How can a small protein grip a surface where positively charged arginines and lysines crowd around hydrophobic patches and an exposed strand edge? That is the problem posed by this site on the ribonuclease P protein component from Actinomyces, approached here with a 75-residue minibinder. All structures and binding effects below come from computation, and none has been measured.

Target sequence: MLRSDDFAVAVRSGVRSGNRRIVVHYRAGETGDTSPALVGVVVPKKQVARATHRNRIKRRLRALMRARVDTLAPGSRLVVRGLAGADGASSRQLGADVDHLLARCRDLSAQGRRR

Starting binder: GIRLEFVRHGDVWRASATDPSGDGIDEMLFKFSSEAAARRRFASIIESLLREPELIRELQLSLEFFRAALRELRQ

Folding the sequences together gives this model.
């Protein structure tokens, strides 16, 4: 069953957290949603001008997210944006960034849902 | 032209669209029975984004890229 606004919902109505390397947009699934988590990865040309550099960053972020997708609650929607600071960053650093920023997004999401 | 890829890895389909300049997006898609199902889901997501062009601009991507990607998906 398709959710036509899955990518947009994370960006428009989710929470975000970031540093100079990446931004994570996150939206928790609705209560009772059993659909698998969805993750999008983008590296804008404005952030990283060289295509080979963008592709390398995307490959690293894809691998990091694939390794983590089973830890996401059902119905979760995530968009990870690679920024200029991600150019040259190791997979180890980007993985630490993803873990930290996602934890912050989960905290922000829980706070916003009550208030 | 837009290059489309649909790759299965484990229980996840990855869909991607890129143009010759290297602009593009990747989507991880789950639990589709076929490439055709994954392709339809990717097209639906792009259609939804095209109804909200301010979001495409916020992501620092171009409307023309998404329009071209959708045309390629519908071929």
């Amino acid at each position: 069953m398709l959710r036509s606004d899955d990518f947009a919902v994370a960006v428009r109505s989710g929470v975000r957290s970031g540093n100079r390397r990446i931004v994570v947009h996150y939206r928790a699934g609705e209560t009772g949603d059993t659909s698998p988590a969805l993750v999008g990865v983008v590296v804008p040309k404005k952030q990283v001008a060289r295509a080979t550099h963008r592709n390398r960053i995307k490959r690293r972020l894809r691998a990091l997210m694939r390794a983590r997708v089973d830890t996401l609650a059902p119905g979760s929607r995530l968009v990870v944006r690679g920024l200029a600071g991600a150019d040259g960053a190791s997979s180890r650093q980007l993985g630490a960034d993803v873990d930290h920023l996602l934890a912050r997004c989960r905290d922000l999401s829980a706070q916003g849902r009550r208030r | 032209g837009i290059r489309l890829e649909f790759v299965r890895h484990g229980d996840v389909w990855r869909a991607s669209a890129t143009d010759p300049s290297g602009d593009g997006i990747d989507e991880m898609l789950f639990k589709f029975s076929s490439e055709a199902a994954a392709r339809r889901r990717f097209a639906s997501i792009i259609e939804s984004l095209l109804r909200e062009p301010e979001l495409i601009r916020e992501l620092q991507l171009s409307l023309e890229f998404f329009r071209a990607a959708l045309r390629e998906l519908r071929q």

Each mutant is made from the running best, initially the starting binder, and compared with it. Changes are always in the binder.

## Mutant 1

Q: What happens with loop changes Ser21 to Trp and Glu52 to Trp, plus Phe30 to Gln in strand 3?

A: Computed binding goes down sharply. Ser21 hydrogen-bonds to target Lys45, Glu52 pairs with target Arg12, and Phe30 rests on target Pro36, Ala37 and Val69. The mutant cannot be placed reliably, and no single change can be blamed.

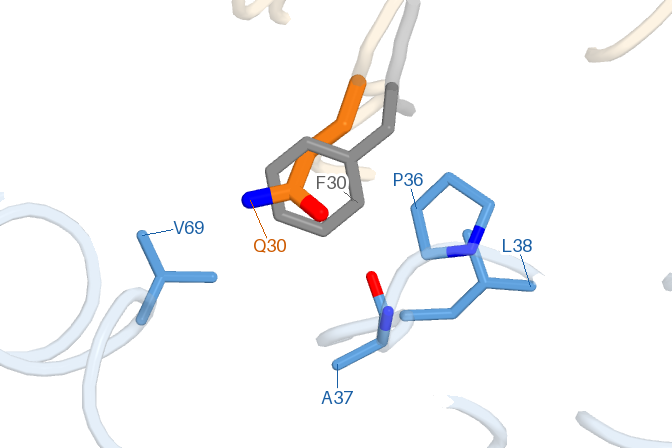
Phe30 to Gln, with the old side chain gray, the new one orange, and target Pro36, Ala37, Leu38 and Val69 blue. Throughout, dashed lines are the polar contacts of just the one model drawn; only those that persist from model to model count as bonds in the text.

## Mutant 2

Q: What does Arg14 to Val do in strand 2?

A: It is predicted to be neutral and is not kept. Valine still touches target Arg62 and removes a like charge beside it, but contacts with target Phe7 and Ala8 are lost elsewhere.

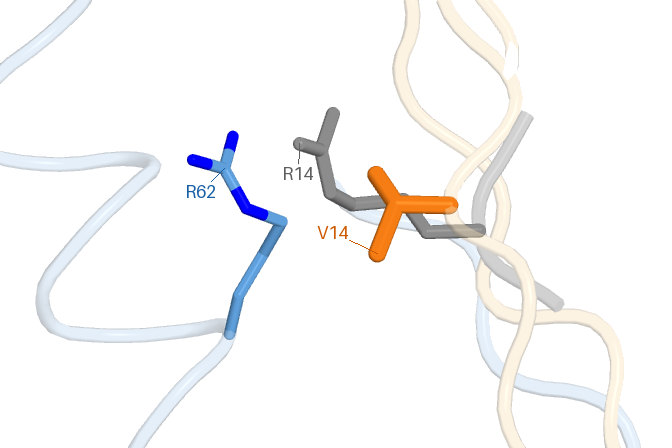
Arg14 to Val beside target Arg62.

## Mutant 3

Q: How about Arg14 to Glu, Phe30 to Trp and, in helix 1, Arg40 to Tyr?

A: Computed binding hardly moves, so the running best stands. Glu14 forms salt bridges with target Arg62 and Arg66, Trp30 shifts toward target Leu38, Val39 and Leu72, and position 40 stays out of steady contact. These attractive contacts bring no net gain.

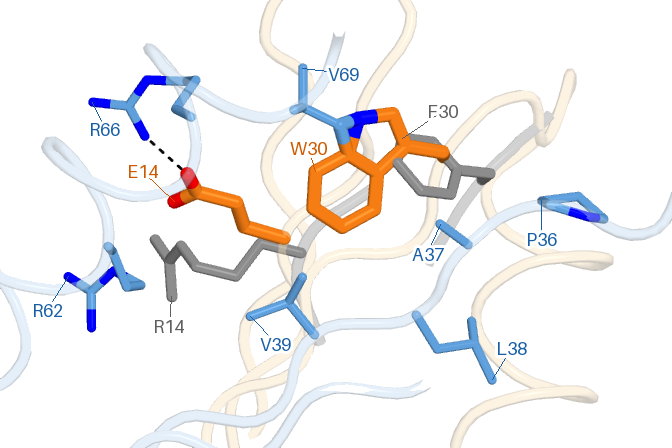
Phe30 to Trp and Arg14 to Glu, with target Val39, Arg62, Arg66 and Val69.

## Mutant 4

Q: What follows from His9 to Asp in strand 1, Gly22 to Asp in strand 3 and Gln60 to Phe in a loop?

A: The mutant is predicted to bind far worse. The original residues contact target Arg66, Arg54, and Pro44 with Gln47, respectively. With no dependable model of the new complex, the cause is unresolved.

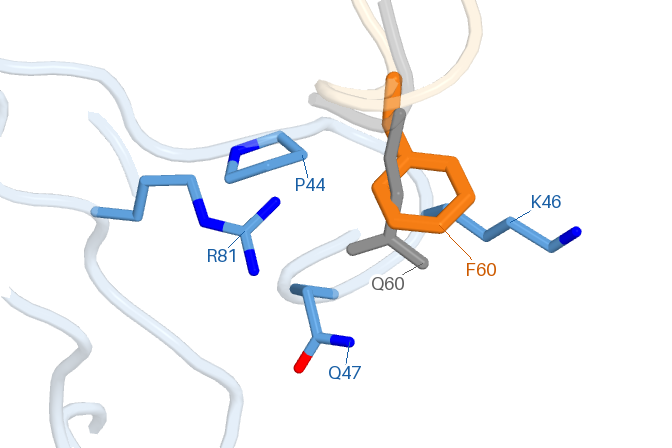
Gln60 to Phe near target Pro44, Lys46, Gln47 and Arg81.

## Mutant 5

Q: What about Ile25 to Val in strand 3, Leu49 to Val in helix 1 and Leu55 to Glu in helix 2?

A: Together they are expected to reduce affinity. Ile25 meets target Val42, while the leucines cover target Phe7, Ala8 and Arg12. Less hydrophobic coverage may be responsible, but the mutant's placement is uncertain.

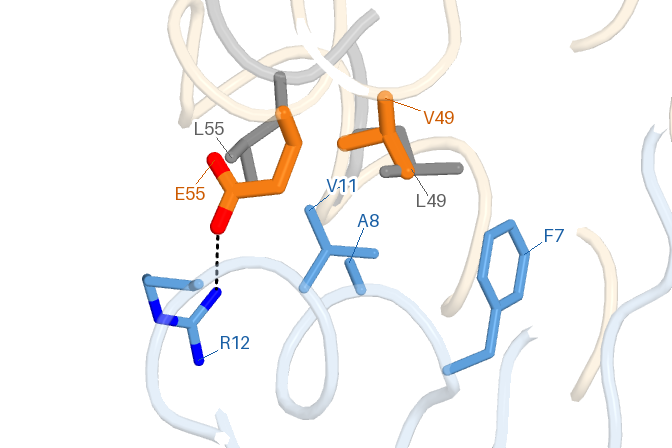
Leu55 to Glu and Leu49 to Val, with target Phe7, Ala8, Val11 and Arg12.

## Mutant 6

Q: How do Glu27 to Ala in strand 3, Ile45 to Val in helix 1 and Glu52 to His fare?

A: This mutant is predicted to bind better and becomes the running best. Ala27 and Val45 retain contact with target Phe7. His52 replaces the salt bridge to target Arg12 with a hydrogen bond and reaches target Ala8, while binder Asp26 gains a salt bridge to target Lys58. The credit cannot be divided among the three.

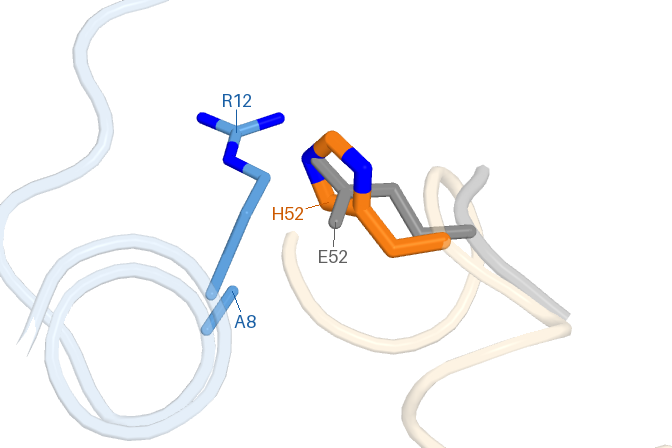
Glu52 to His beside target Ala8 and Arg12.

## Mutant 7

Q: What does Met28 to His do in strand 3?

A: It is predicted to be deleterious. The backbone still pairs with target Val39, but side-chain contact with target Met65 and Arg66 disappears, as does binder Asp26's bridge to target Lys58. Flexible, nonpolar methionine probably fills this space better than a polar ring.

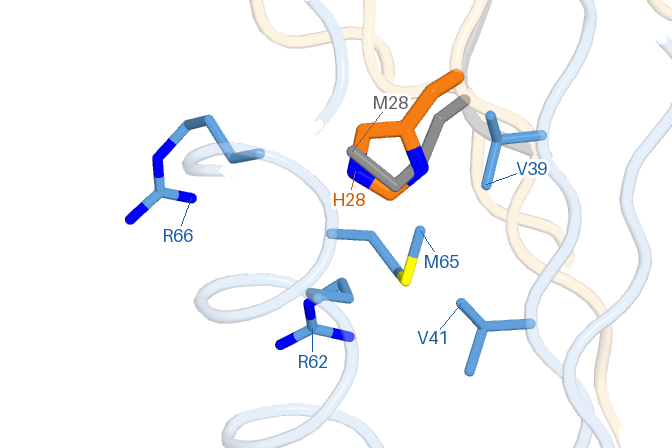
Met28 to His among target Val39, Val41, Arg62, Met65 and Arg66.

## Mutant 8

Q: How does Arg14 to Val fare on the present running best?

A: Computed binding goes up, and the change is kept. Valine again touches target Arg62 without repelling it, and binder Leu59 gains contact with target Arg81. Since this change is neutral in mutant 2, its value seems to depend on the surrounding sequence.

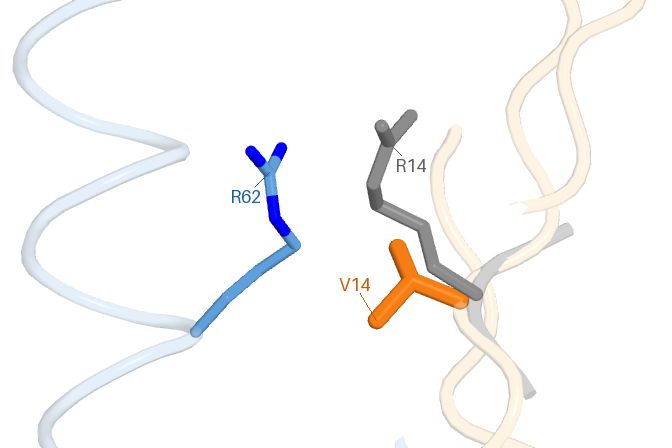
Arg14 to Val next to target Arg62.

## Mutant 9

Q: What comes of Gln60 to Gly?

A: Affinity is expected to stay about level, and glutamine remains. Glycine loses the hydrogen bond to target Gln47 and only grazes target Pro44, suggesting that these loop contacts contribute little.

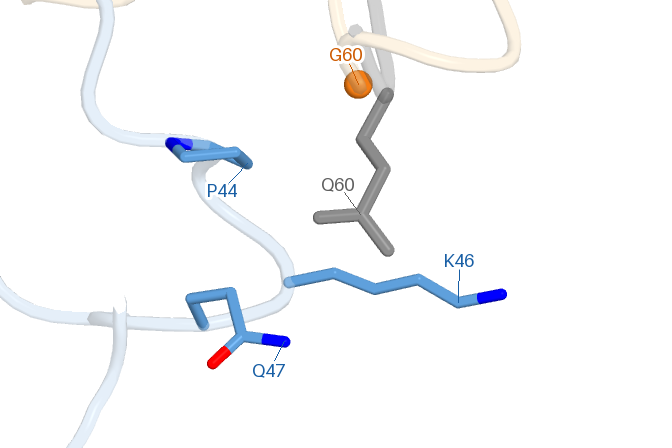
Gln60 to Gly near target Pro44, Lys46 and Gln47.

## Mutant 10

Q: And Gly22 to Pro?

A: The mutant is expected to be a much weaker binder. Both residues merely brush target Arg54, so local contacts explain little. Proline may strain the backbone, which would fit the lost contacts of binder Val45 and Leu55 with target Leu38 and Val11.

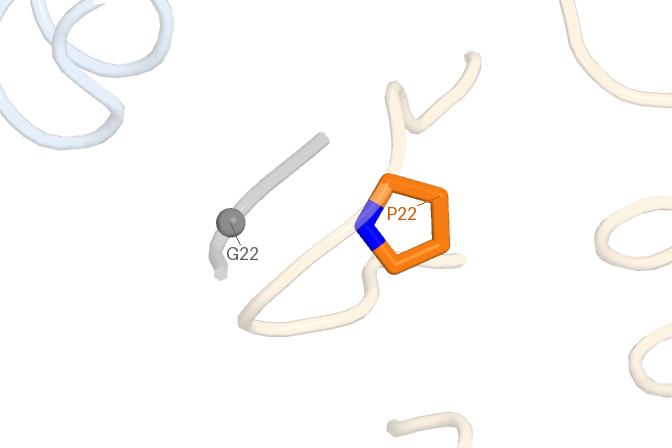
Gly22 to Pro, with the old binder overlaid on the new pose and no target residue near enough to draw.

## Mutant 11

Q: What about Val14 to Ala, Arg41 to Met in helix 1 and Glu58 to Lys in helix 2?

A: Computed binding goes down steeply. Ala14 scarcely reaches target Arg62, Met41 trades a salt bridge with target Asp6 for contact with target Leu2, and Lys58 puts a like charge where glutamate bridges to target Arg16. Broken charge pairs are a plausible cause, though none is tested alone.

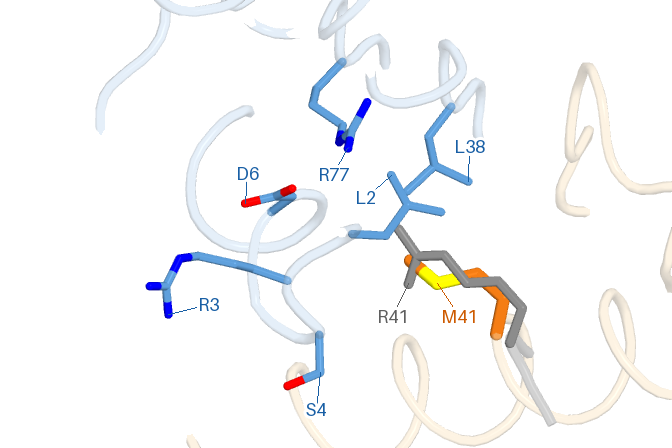
Arg41 to Met near target Leu2, Asp6, Leu38 and Arg77.

## Mutant 12

Q: What does Ser21 to Asp do?

A: The change is predicted to be neutral and is set aside. Aspartate keeps the backbone hydrogen bond to target Arg54 and adds a salt bridge to target Lys45. The cost of shedding water may cancel that attraction.

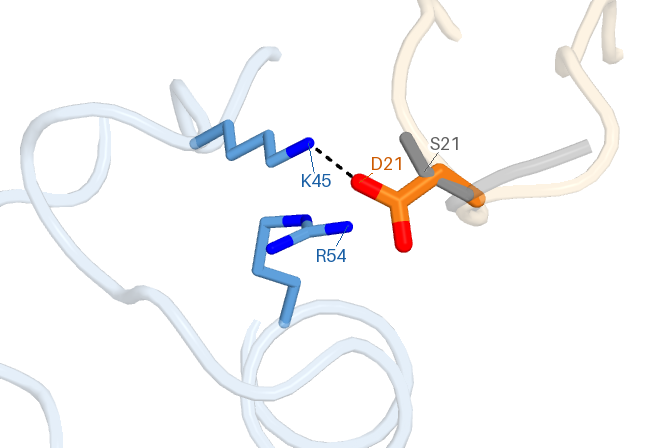
Ser21 to Asp beside target Lys45 and Arg54.

## Mutant 13

Q: How does Glu47 to Lys in helix 1 fare?

A: Computed binding is essentially unchanged, and the running best stays. Neither side chain holds a lasting target contact, which probably explains the tolerance.

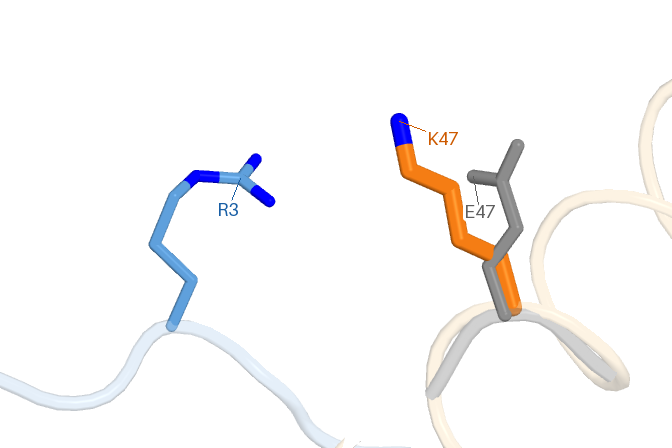
Glu47 to Lys, with target Arg3.

## Mutant 14

Q: What follows from His9 to Arg, Leu29 to Pro in strand 3 and Ser48 to Phe in helix 1?

A: The set is predicted to be strongly deleterious. Arg9 still meets target Arg66, but Phe48 loses serine's contact with target Asp5. Position 29 only skims the target either way, yet proline could distort the pairing strand. Any of the three may contribute.

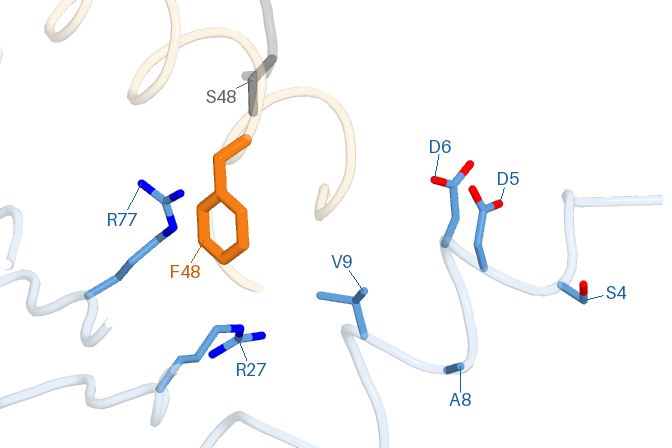
Ser48 to Phe near target Ser4, Asp5, Asp6 and Ala8.

## Mutant 15

Q: What happens with Leu55 to Asp?

A: The mutant is predicted to bind about as well and is not adopted. Aspartate keeps contact with target Ala8 and Val11 and adds target Arg12, whose positive charge may offset the lost hydrophobic surface.

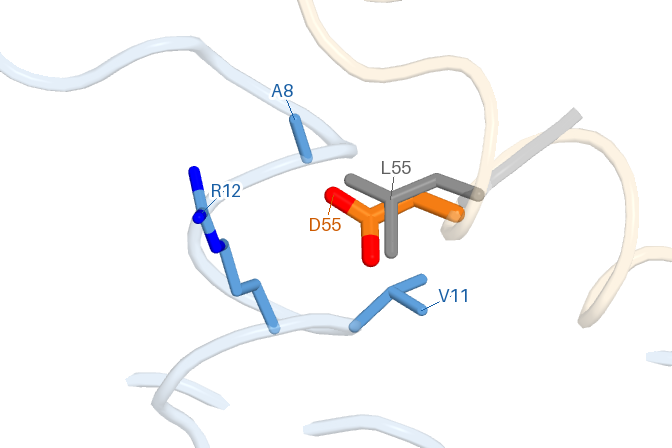
Leu55 to Asp against target Ala8, Val11 and Arg12.

## Mutant 16

Q: What does Gly22 to Asp do alone?

A: It is expected to enhance affinity and joins the running best. A glancing contact becomes a backbone hydrogen bond to target Arg54. Binder Thr18, Pro20 and Ser21 gain hydrogen bonds to target Lys58, Arg54 and Lys45, respectively, although Ser21 releases target Arg54. The loop appears to resettle against this basic patch, so mutant 4's loss probably involves its other changes or its different background.

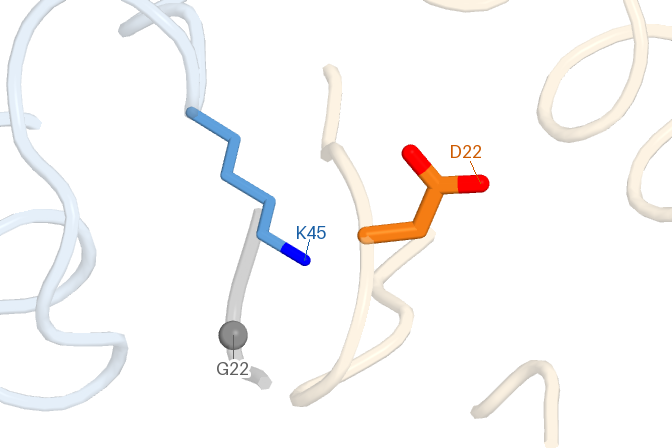
Gly22 to Asp near target Lys45, with the old binder overlaid on the new pose.

## Mutant 17

Q: How about Arg51 to Leu in helix 1?

A: Computed binding holds steady, and arginine stays. Leucine gives up a salt bridge to target Asp5 and a hydrogen bond to the backbone of target Ser4. New contacts elsewhere with target Phe7 and Val11 may compensate.

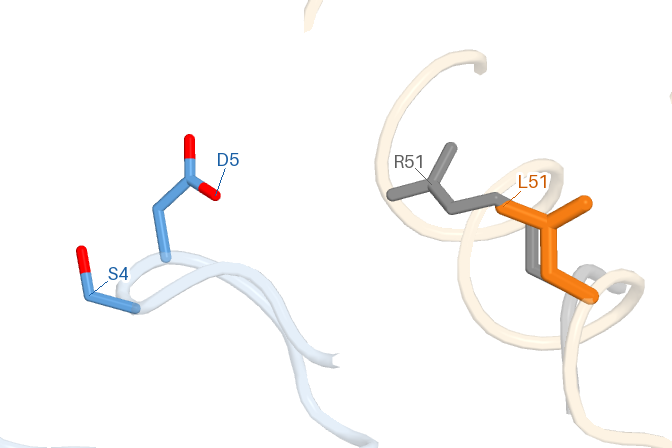
Arg51 to Leu beside target Ser4 and Asp5.

## Mutant 18

Q: What comes of Val14 to Phe and Asp19 to Tyr in strand 2, with Leu49 to Ile?

A: A far weaker binder is expected. Phe14 adds target Arg66 to its contacts, Ile49 stays on target Phe7, and Tyr19 loses a faint contact with target Arg54. The hydrogen bonds from binder Thr18, Pro20 and Ser21 vanish, which may explain the drop without identifying the change responsible.

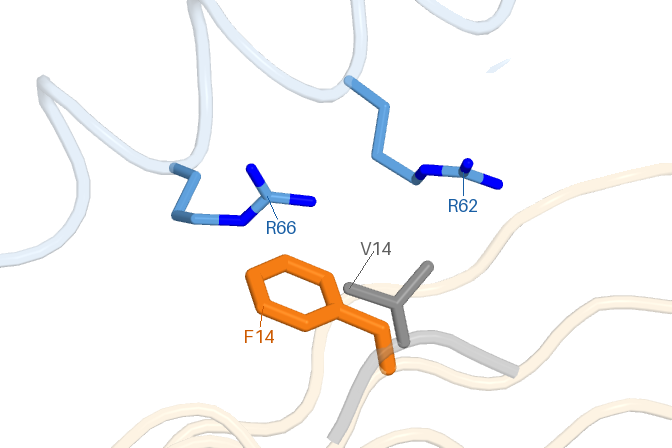
Val14 to Phe beside target Arg62 and Arg66.

## The resulting design

The overall best is mutant 16, which carries Arg14 to Val, Gly22 to Asp, Glu27 to Ala, Ile45 to Val and Glu52 to His. It is predicted to bind far better than the start, with a confidently modelled interface.

Final binder: GIRLEFVRHGDVWVASATDPSDDGIDAMLFKFSSEAAARRRFASVIESLLRHPELIRELQLSLEFFRAALRELRQ

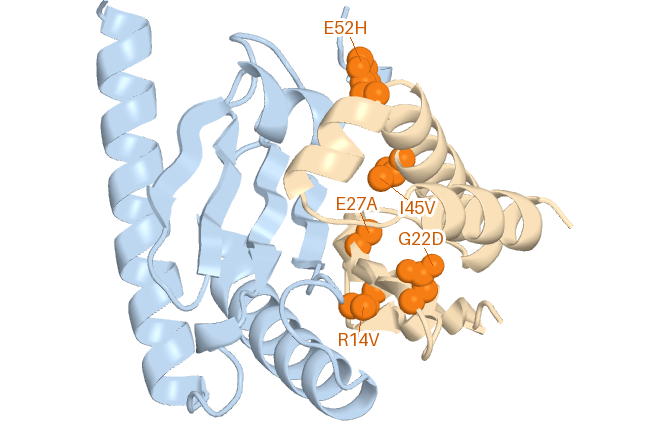
The whole final complex, with the target pale blue, the binder pale orange and side chains that differ from the start as orange spheres.

The predictions favor a binder whose strand 3 pairs with target Val39 and Val41 through the backbones of Met28 and Asp26. Position 28 prefers flexible, nonpolar methionine to histidine. In the model, hydrophobic binder residues Ile25, Val45 and Leu49 surround target Phe7, and Phe30 covers target Val69, though none is tested alone.

Around this core, the favored design matches charges: binder Asp26 with target Lys58 and Arg62, binder Glu54 and Glu58 with target Arg12 and Arg16, and binder Arg41 with target Asp6. Single changes support aspartate at binder position 22 and, depending on background, uncharged valine at 14. Binder positions 21, 47, 51, 55 and 60 each tolerate a substitution, and an extra salt bridge does not guarantee a gain. The predictions argue against proline at 22 and, less certainly, against proline elsewhere in strand 3, breaking several charge pairs at once, or disturbing the hydrogen bonds from binder positions 18 to 22.